# Fitting a minibinder to a WXG100 protein

The binder covers a largely helical surface of its target, a WXG100 family type VII secretion target from an unclassified Butyrivibrio. Aliphatic and aromatic side chains line this surface, with polar and charged ones among them. All structures and effects described here come from computation, not from experiment.

Target sequence: MADMTNVDAQRLRQTASKVSNLAGDLSNNVGKINDALGSLAKGWQSDVATKFLQNWQADQEALKEMIEQYMEVGNLMNELANDYEASENEVQGLIGKLKI

Starting binder, 64 residues: METIRIAAEFFASSGIDEESLQEAYRTARKSLERADSDEDREAYELFILLLEAIFEAKGISPDS

A model of the two together, with the target as the first chain:
Amino acid sequence: MADMTNVDAQRLRQTASKVSNLAGDLSNNVGKINDALGSLAKGWQSDVATKFLQNWQADQEALKEMIEQYMEVGNLMNELANDYEASENEVQGLIGKLKI
Amino acid sequence: METIRIAAEFFASSGIDEESLQEAYRTARKSLERADSDEDREAYELFILLLEAIFEAKGISPDS
Repeated sequence: MADMTNVDAQRLRQTASKVSNLAGDLSNNVGKINDALGSLAKGWQSDVATKFLQNWQADQEALKEMIEQYMEVGNLMNELANDYEASENEVQGLIGKLKI
Repeated sequence: METIRIAAEFFASSGIDEESLQEAYRTARKSLERADSDEDREAYELFILLLEAIFEAKGISPDS
């Protein structure tokens, strides 16, 4: 019989996958936009352009840090799922010994 | 689409001024017209989509 702890671990892994996929898609889109901006910058010379590009660089660096945090949350969710399964297996083993 | 909205909300909170956003939008549209490859067009279109989402989040017009 499947127990609720095993189902909860599977849910955690599914959520971890969704978080990791979101982080990957966001990183890919930011990369494409940065490529476009690099090409655009070559033909865009003004004080306004300089200000925009400086602010953008700082903001996209902060966004990349958030993306890394999302990936770390996904990793921690997988580790938590593993801990749940290990704890459940230990409890099930103890219950089996008592039924002797 | 979903990730563009997340990025737009992030950049909308940053305080990038309206003038520089509007100039970036005009410049990106010019660059799209002159793009040499489908990859470049896609990248400029994605940037334009992001800028439009930022304008919406800030409640400002992409045109001056």

Each candidate makes replacements in the binder and is compared with its parent, the best design so far.

## Candidate 1

Q: How is F11→W + A24→Y expected to bind relative to the parent?

A: Likely much more weakly. In the parent, F11 in helix 1 lies against target W56, D59, Q60 and L63, while A24 in helix 2 meets target W44 and F52. The candidate has no reliable placement. Both side chains grow, so crowding is plausible, but neither can be blamed individually.

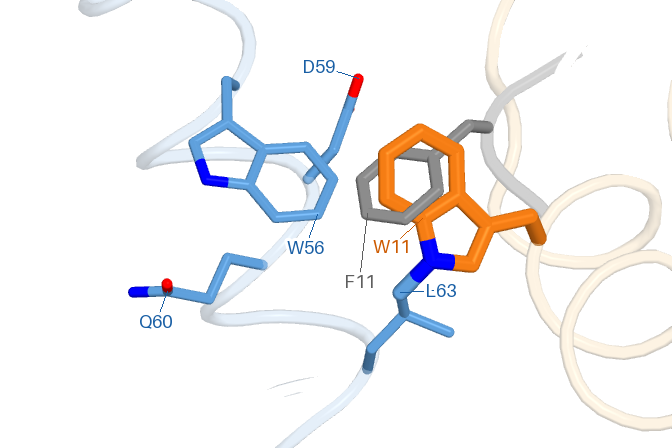
F11→W, with the old side chain gray, the new one orange, and target W56, D59, Q60 and L63 blue. The close-ups each come from a single predicted structure, whose polar contacts are dashed; some don't hold up in repeat predictions, and the text doesn't count them.

## Candidate 2

Q: Should L46→E be avoided?

A: Not necessarily; it is predicted to be neutral. L46 in helix 3 touches target N29, K32 and I33, whereas glutamate reaches only N29 and forms no salt bridge with K32. Binder I16 adds contact with target N55. The leucine seems dispensable, and the parent stays.

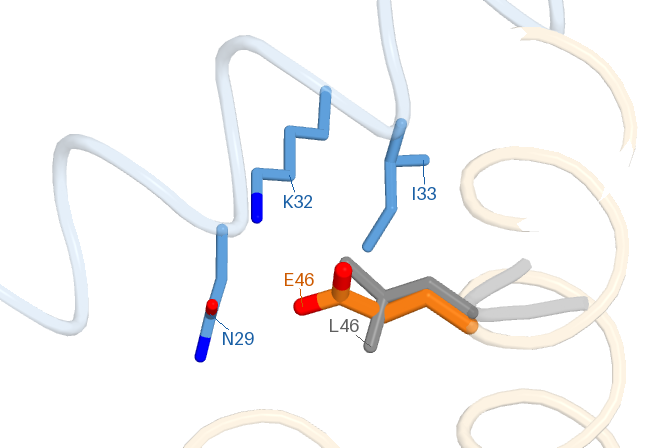
L46→E beside target N29, K32 and I33.

## Candidate 3

Q: What is F11→H + F47→H likely to do to binding?

A: Likely diminish it greatly. F47 in helix 3 normally sits among target I33, L37, L40, F52 and W56, a hydrophobic patch that could suit polar histidine poorly. However, F11 changes too, and the model finds no dependable pose, so the cause is uncertain.

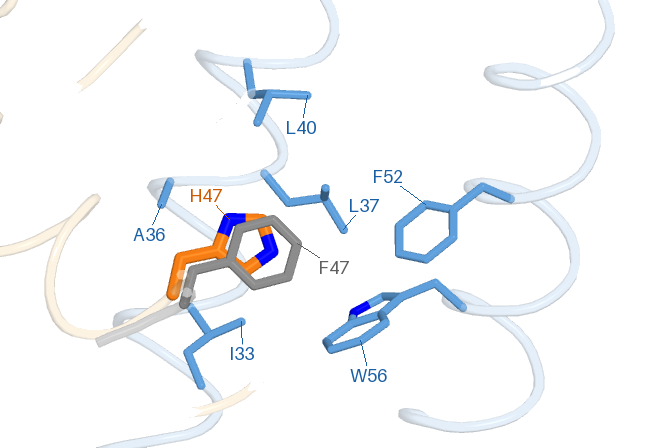
F47→H laid onto the parent's pose, with target I33, L37, L40, F52 and W56.

## Candidate 4

Q: What is the expected affinity change for F11→S?

A: None to speak of. Serine trades the ring's broad contact around target W56 and L63 for a hydrogen bond to target D59. Binder I16 and L51 pick up target N55 and F52 respectively, while F47 loses target W56. Position 11 evidently need not be aromatic, though the replacement is not adopted here.

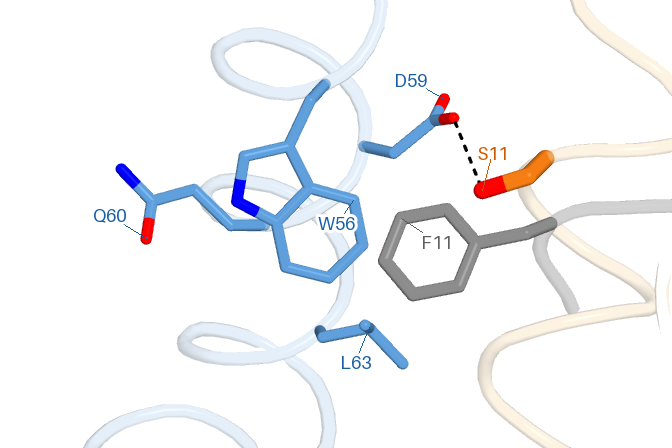
F11→S near target W56, D59, Q60 and L63.

## Candidate 5

Q: Is I4→V + F47→Y predicted to bind better than, worse than or the same as the parent?

A: Far worse. I4 in helix 1 only grazes target N29 and I33, while tyrosine would bring a hydroxyl to the hydrophobic surroundings of binder F47. Burying that group may be costly, but with paired replacements and no trustworthy pose, this remains an inference.

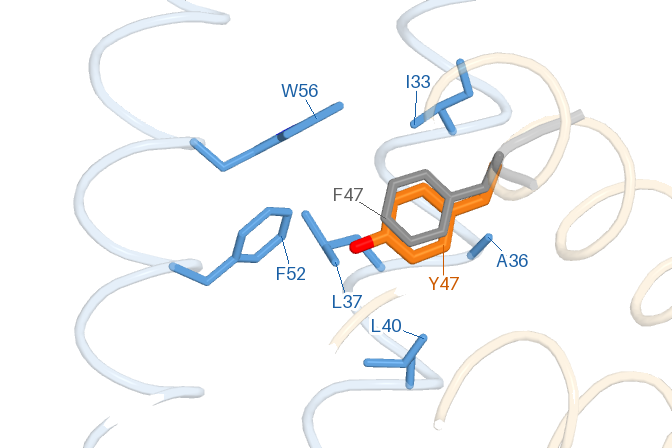
F47→Y laid onto the parent's pose, with target I33, L37, L40, F52 and W56.

## Candidate 6

Q: Is F10→Y + E42→L predicted to harm or help the complex?

A: Harm it. F10 in helix 1 rests against target D59, A62 and L63, and E42 in helix 3 forms a salt bridge with target K32. Leucine cannot make that bridge, but the candidate's placement is too uncertain to show which change matters.

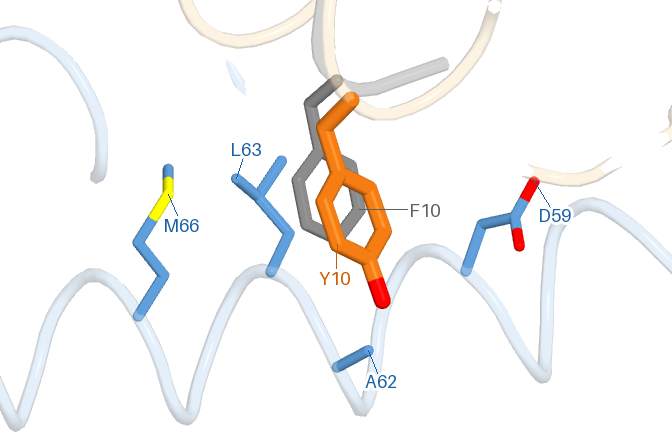
F10→Y with target D59, A62, L63 and M66.

## Candidate 7

Q: What binding outcome is expected for A7→I + I16→M?

A: Likely an improvement. A7 in helix 1 hardly reaches target L26 and L63, while isoleucine settles against both. In the binder's loop, flexible M16 keeps the contact with target F52 and extends to N55 and W56. Both plausibly fill spare room, though their contributions cannot be separated. This becomes the parent.

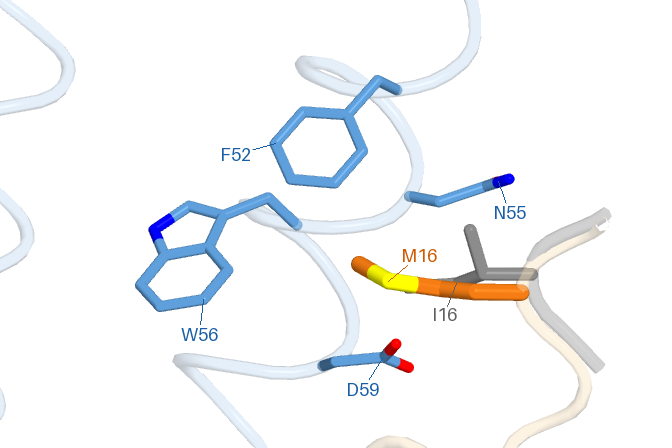
I16→M with target F52, N55, W56 and D59.

## Candidate 8

Q: Should M16→N + D17→W be avoided?

A: Yes, predicted binding drops. Short, polar N16 gives up target F52 and W56 and only brushes N55. Next to it in the loop, W17 spreads over those residues and hydrogen-bonds to target D59, but sacrifices the aspartate's salt bridge with target K51. The new contacts apparently fail to repay the losses.

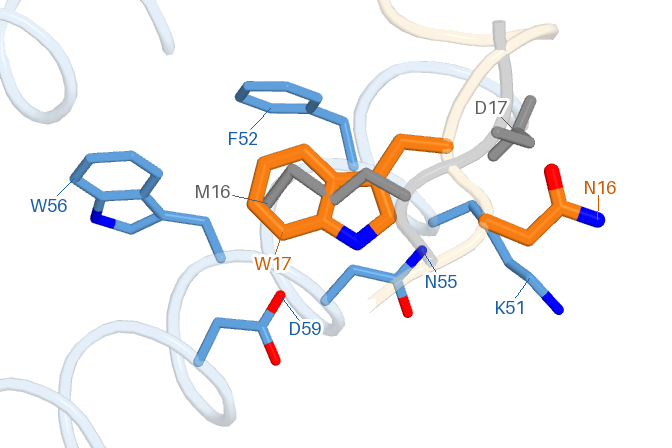
M16→N + D17→W with target K51, F52, N55, W56 and D59.

## Candidate 9

Q: What is D17→T + L46→W likely to do to binding?

A: Likely diminish it. T17 loses the salt bridge to target K51 and finds no lasting partner. W46 keeps target K32 but exchanges I33 for N29, and binder L50 loses target W56. Either the missing charge or the added bulk could be responsible.

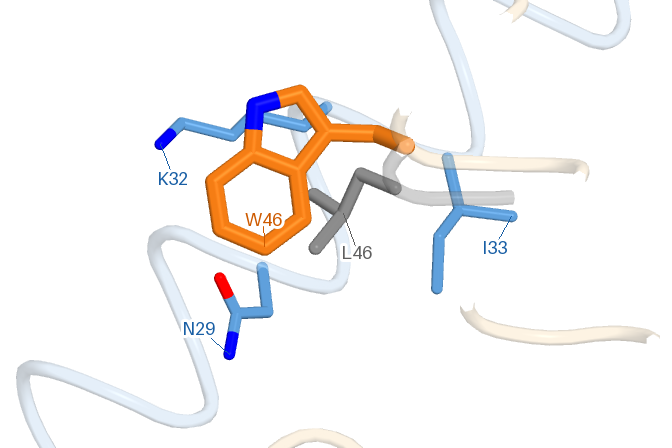
L46→W beside target N29, K32 and I33.

## Candidate 10

Q: What is the expected affinity change for M16→Q + T27→P?

A: A decrease. Q16 gains a hydrogen bond to target D59 but leaves W56. T27 in helix 2 touches target L40 and W44, and proline retains only W44. Binder E23 also loses its hydrogen bond to target W44. Proline may distort the helix, although its effect is not isolated.

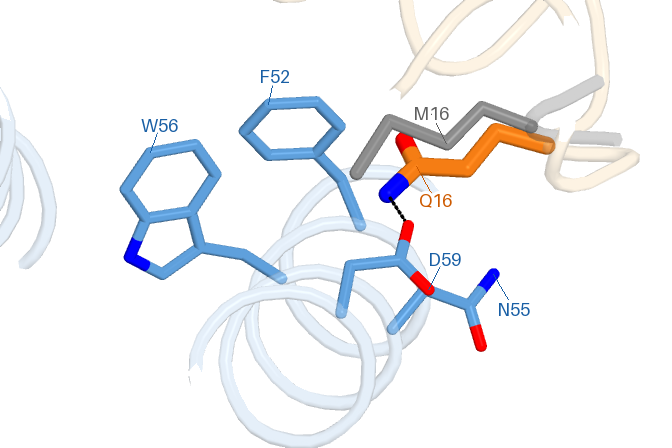
M16→Q with target F52, N55, W56 and D59.

## Candidate 11

Q: Is L50→Y predicted to bind better than, worse than or the same as the parent?

A: Far better. L50 in helix 3 contacts target I33 and W56; tyrosine keeps both and also reaches F52. Binder I7 gains target N29, V30 and I33, although binder S14 loses its hydrogen bond to target D59. The larger ring probably fills this aromatic stretch more fully and helps seat helix 1. This becomes the parent.

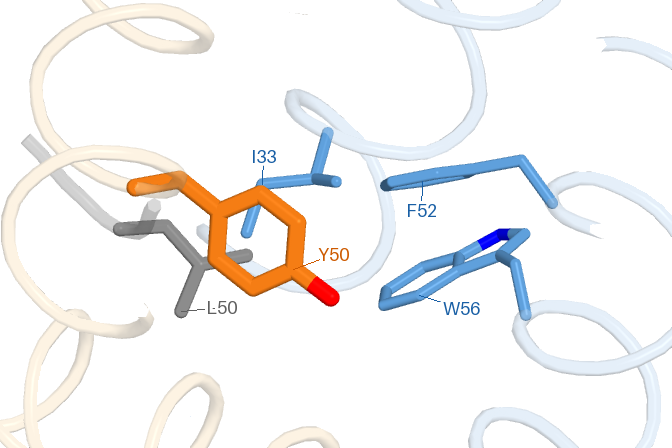
L50→Y among target I33, F52 and W56.

## Candidate 12

Q: Is E23→H + Y50→M predicted to harm or help the complex?

A: Harm it badly. E23 in helix 2 hydrogen-bonds to target W44 and S46, and histidine keeps only the W44 bond. M50 no longer reaches target F52, while binder I7 loses target N29, I33 and W56. This largely reverses the contact changes that came with tyrosine, suggesting the ring matters, though H23 may share the blame.

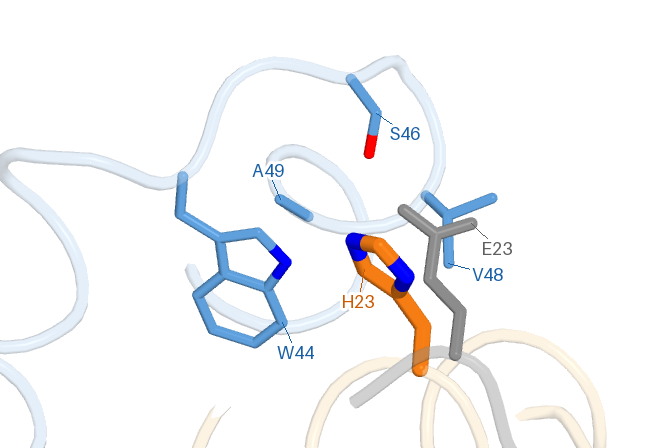
E23→H with target W44, S46, V48 and A49.

## Candidate 13

Q: How is T27→L expected to bind relative to the parent?

A: Likely much more weakly. Although larger and more hydrophobic, leucine keeps target W44 but loses L40. The salt bridge from binder D17 to target K51 disappears, as does the hydrogen bond from binder E23 to target S46. Threonine's compact shape may let helix 2 sit properly in a way that neither leucine nor proline does.

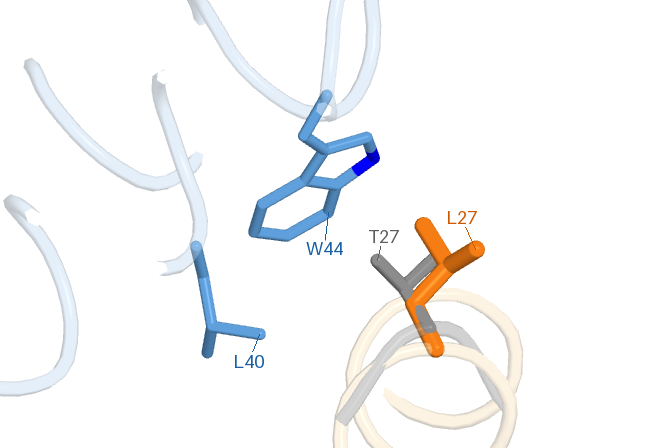
T27→L beside target L40 and W44.

## Candidate 14

Q: Should A28→L + F47→G be avoided?

A: Yes, predicted binding drops sharply. In helix 2, L28 firms up alanine's slight contact with target L40. Glycine, however, removes the ring that meets target I33, A36, L37, L40 and F52, leaving only a faint touch on A36. An emptied hydrophobic patch is a likely explanation, but L28 is not tested alone.

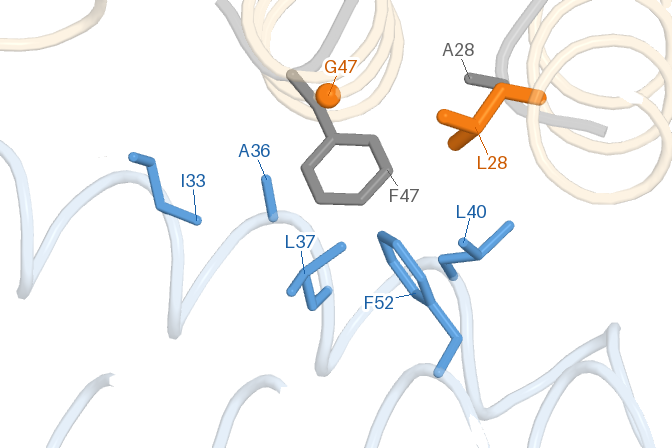
A28→L + F47→G with target I33, A36, L37, L40 and F52.

## Candidate 15

Q: What is I4→A + A28→M likely to do to binding?

A: Likely diminish it severely. In the parent, I4 touches target N29 and A28 just skims target L40. These modest contacts do not explain the result, and the candidate yields no credible pose to inspect.

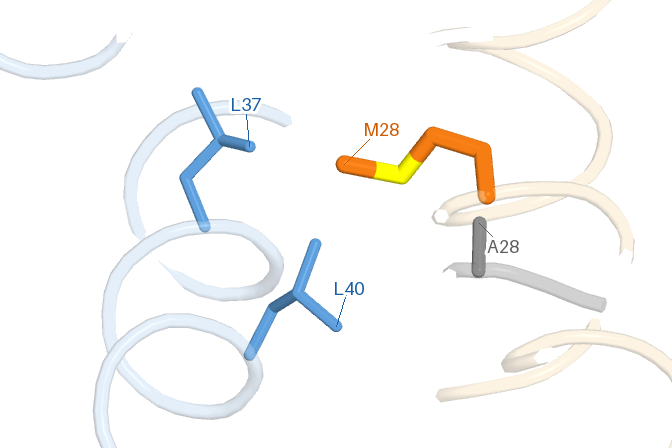
A28→M near target L37 and L40.

## Candidate 16

Q: What is the expected affinity change for I7→V + E23→P?

A: A large decrease, with no reliable placement. By now I7 nestles among target L26, N29, V30, I33, W56 and L63, so shorter valine could leave a gap. Proline cannot make the hydrogen bonds of E23 to target W44 and S46, and may disrupt helix 2. Either could contribute.

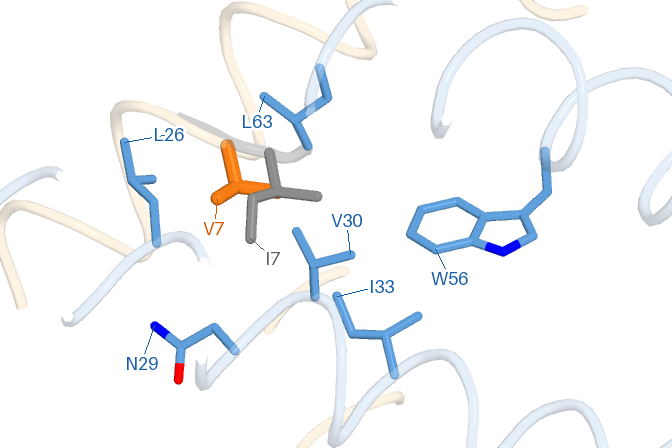
I7→V among target L26, N29, V30, I33, W56 and L63.

## Candidate 17

Q: Is F10→Q + F11→S predicted to bind better than, worse than or the same as the parent?

A: Better. Q10 keeps target D59 and L63 while releasing A62. S11 gives up the ring's contacts with target F52, N55 and W56 but hydrogen-bonds to D59. Binder S14 regains its own bond to that aspartate, and M16 returns to target N55 and W56. Polar groups plausibly suit this acidic spot. Serine alone was neutral in an earlier parent, so the credit stays with the pair. This becomes the parent.

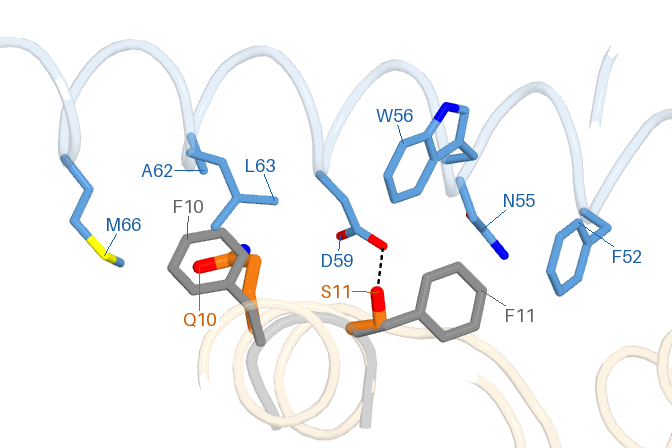
F10→Q + F11→S with target F52, N55, W56, D59, A62, L63 and M66.

## Candidate 18

Q: Is A24→L + F47→L predicted to harm or help the complex?

A: Harm it. L24 adds target L37 and L40 to alanine's contacts with W44 and F52, while L47 retains only target A36 and L37. Binder E23 loses its hydrogen bond to target S46, and M16 loses target W56. The extra bulk at 24 may shift helix 2, though this pair alone cannot establish that.

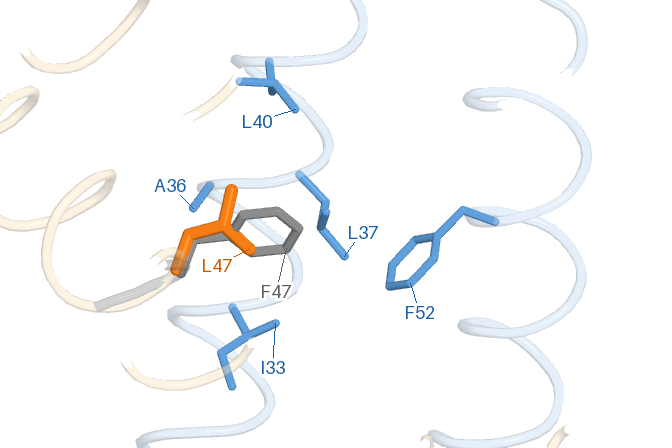
F47→L with target I33, A36, L37, L40 and F52.

## Candidate 19

Q: What binding outcome is expected for T3→A + F47→L?

A: Likely comparable to the parent, which stays. In helix 1, A3 keeps target D25 and L26 but lacks threonine's hydrogen bond to N29. L47 holds target A36, L37 and L40, while binder L46 and S20 pick up target I33 and F52 respectively. Leucine therefore seems tolerable at 47, pointing to A24→L as the likelier problem in the previous candidate.

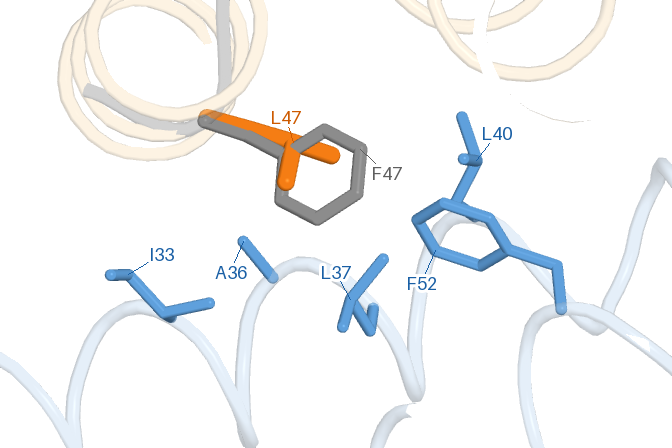
F47→L with target I33, A36, L37, L40 and F52.

## What the target wants

The best design is candidate 17, which carries A7→I + F10→Q + F11→S + I16→M + L50→Y. It has a confidently modelled interface and is predicted to bind far better than the starting binder.

Final sequence: METIRIIAEQSASSGMDEESLQEAYRTARKSLERADSDEDREAYELFILYLEAIFEAKGISPDS

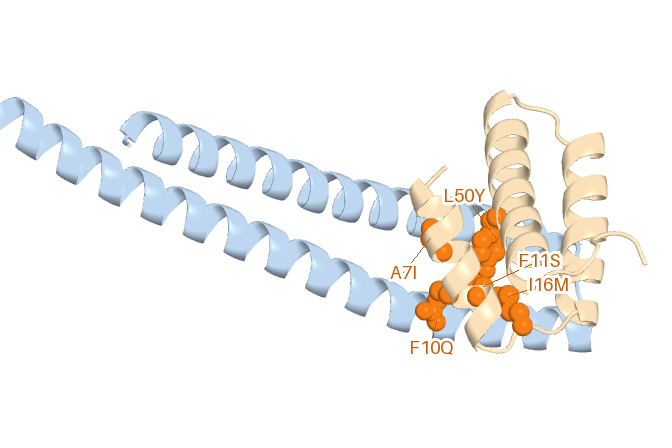
The final complex, with the target pale blue, the binder pale orange and side chains that differ from the start as orange spheres.

The predictions favor a well-filled hydrophobic center. The clearest gain is tyrosine at binder position 50, against target I33 and W56. Around it, they favor isoleucine at 7 near target L26 and L63, methionine at 16 over target F52 and W56, and phenylalanine at 47 against target L37 and L40, with leucine apparently tolerated there.

Around that center, they favor polar partners: binder Q10, S11 and S14 at target D59, and binder E23 at target W44 and S46. Near target L40 and W44, the preference is for compact side chains, with threonine at binder position 27 and probably alanine at 24 and 28.

The replacement most clearly to avoid is T27→L. Evidence from paired changes also argues against proline in helix 2, glycine or polar rings at 47, and trading M16 for a polar residue. Added bulk is predicted to help where there seems to be room for it, and elsewhere it can cost contacts the binder already has.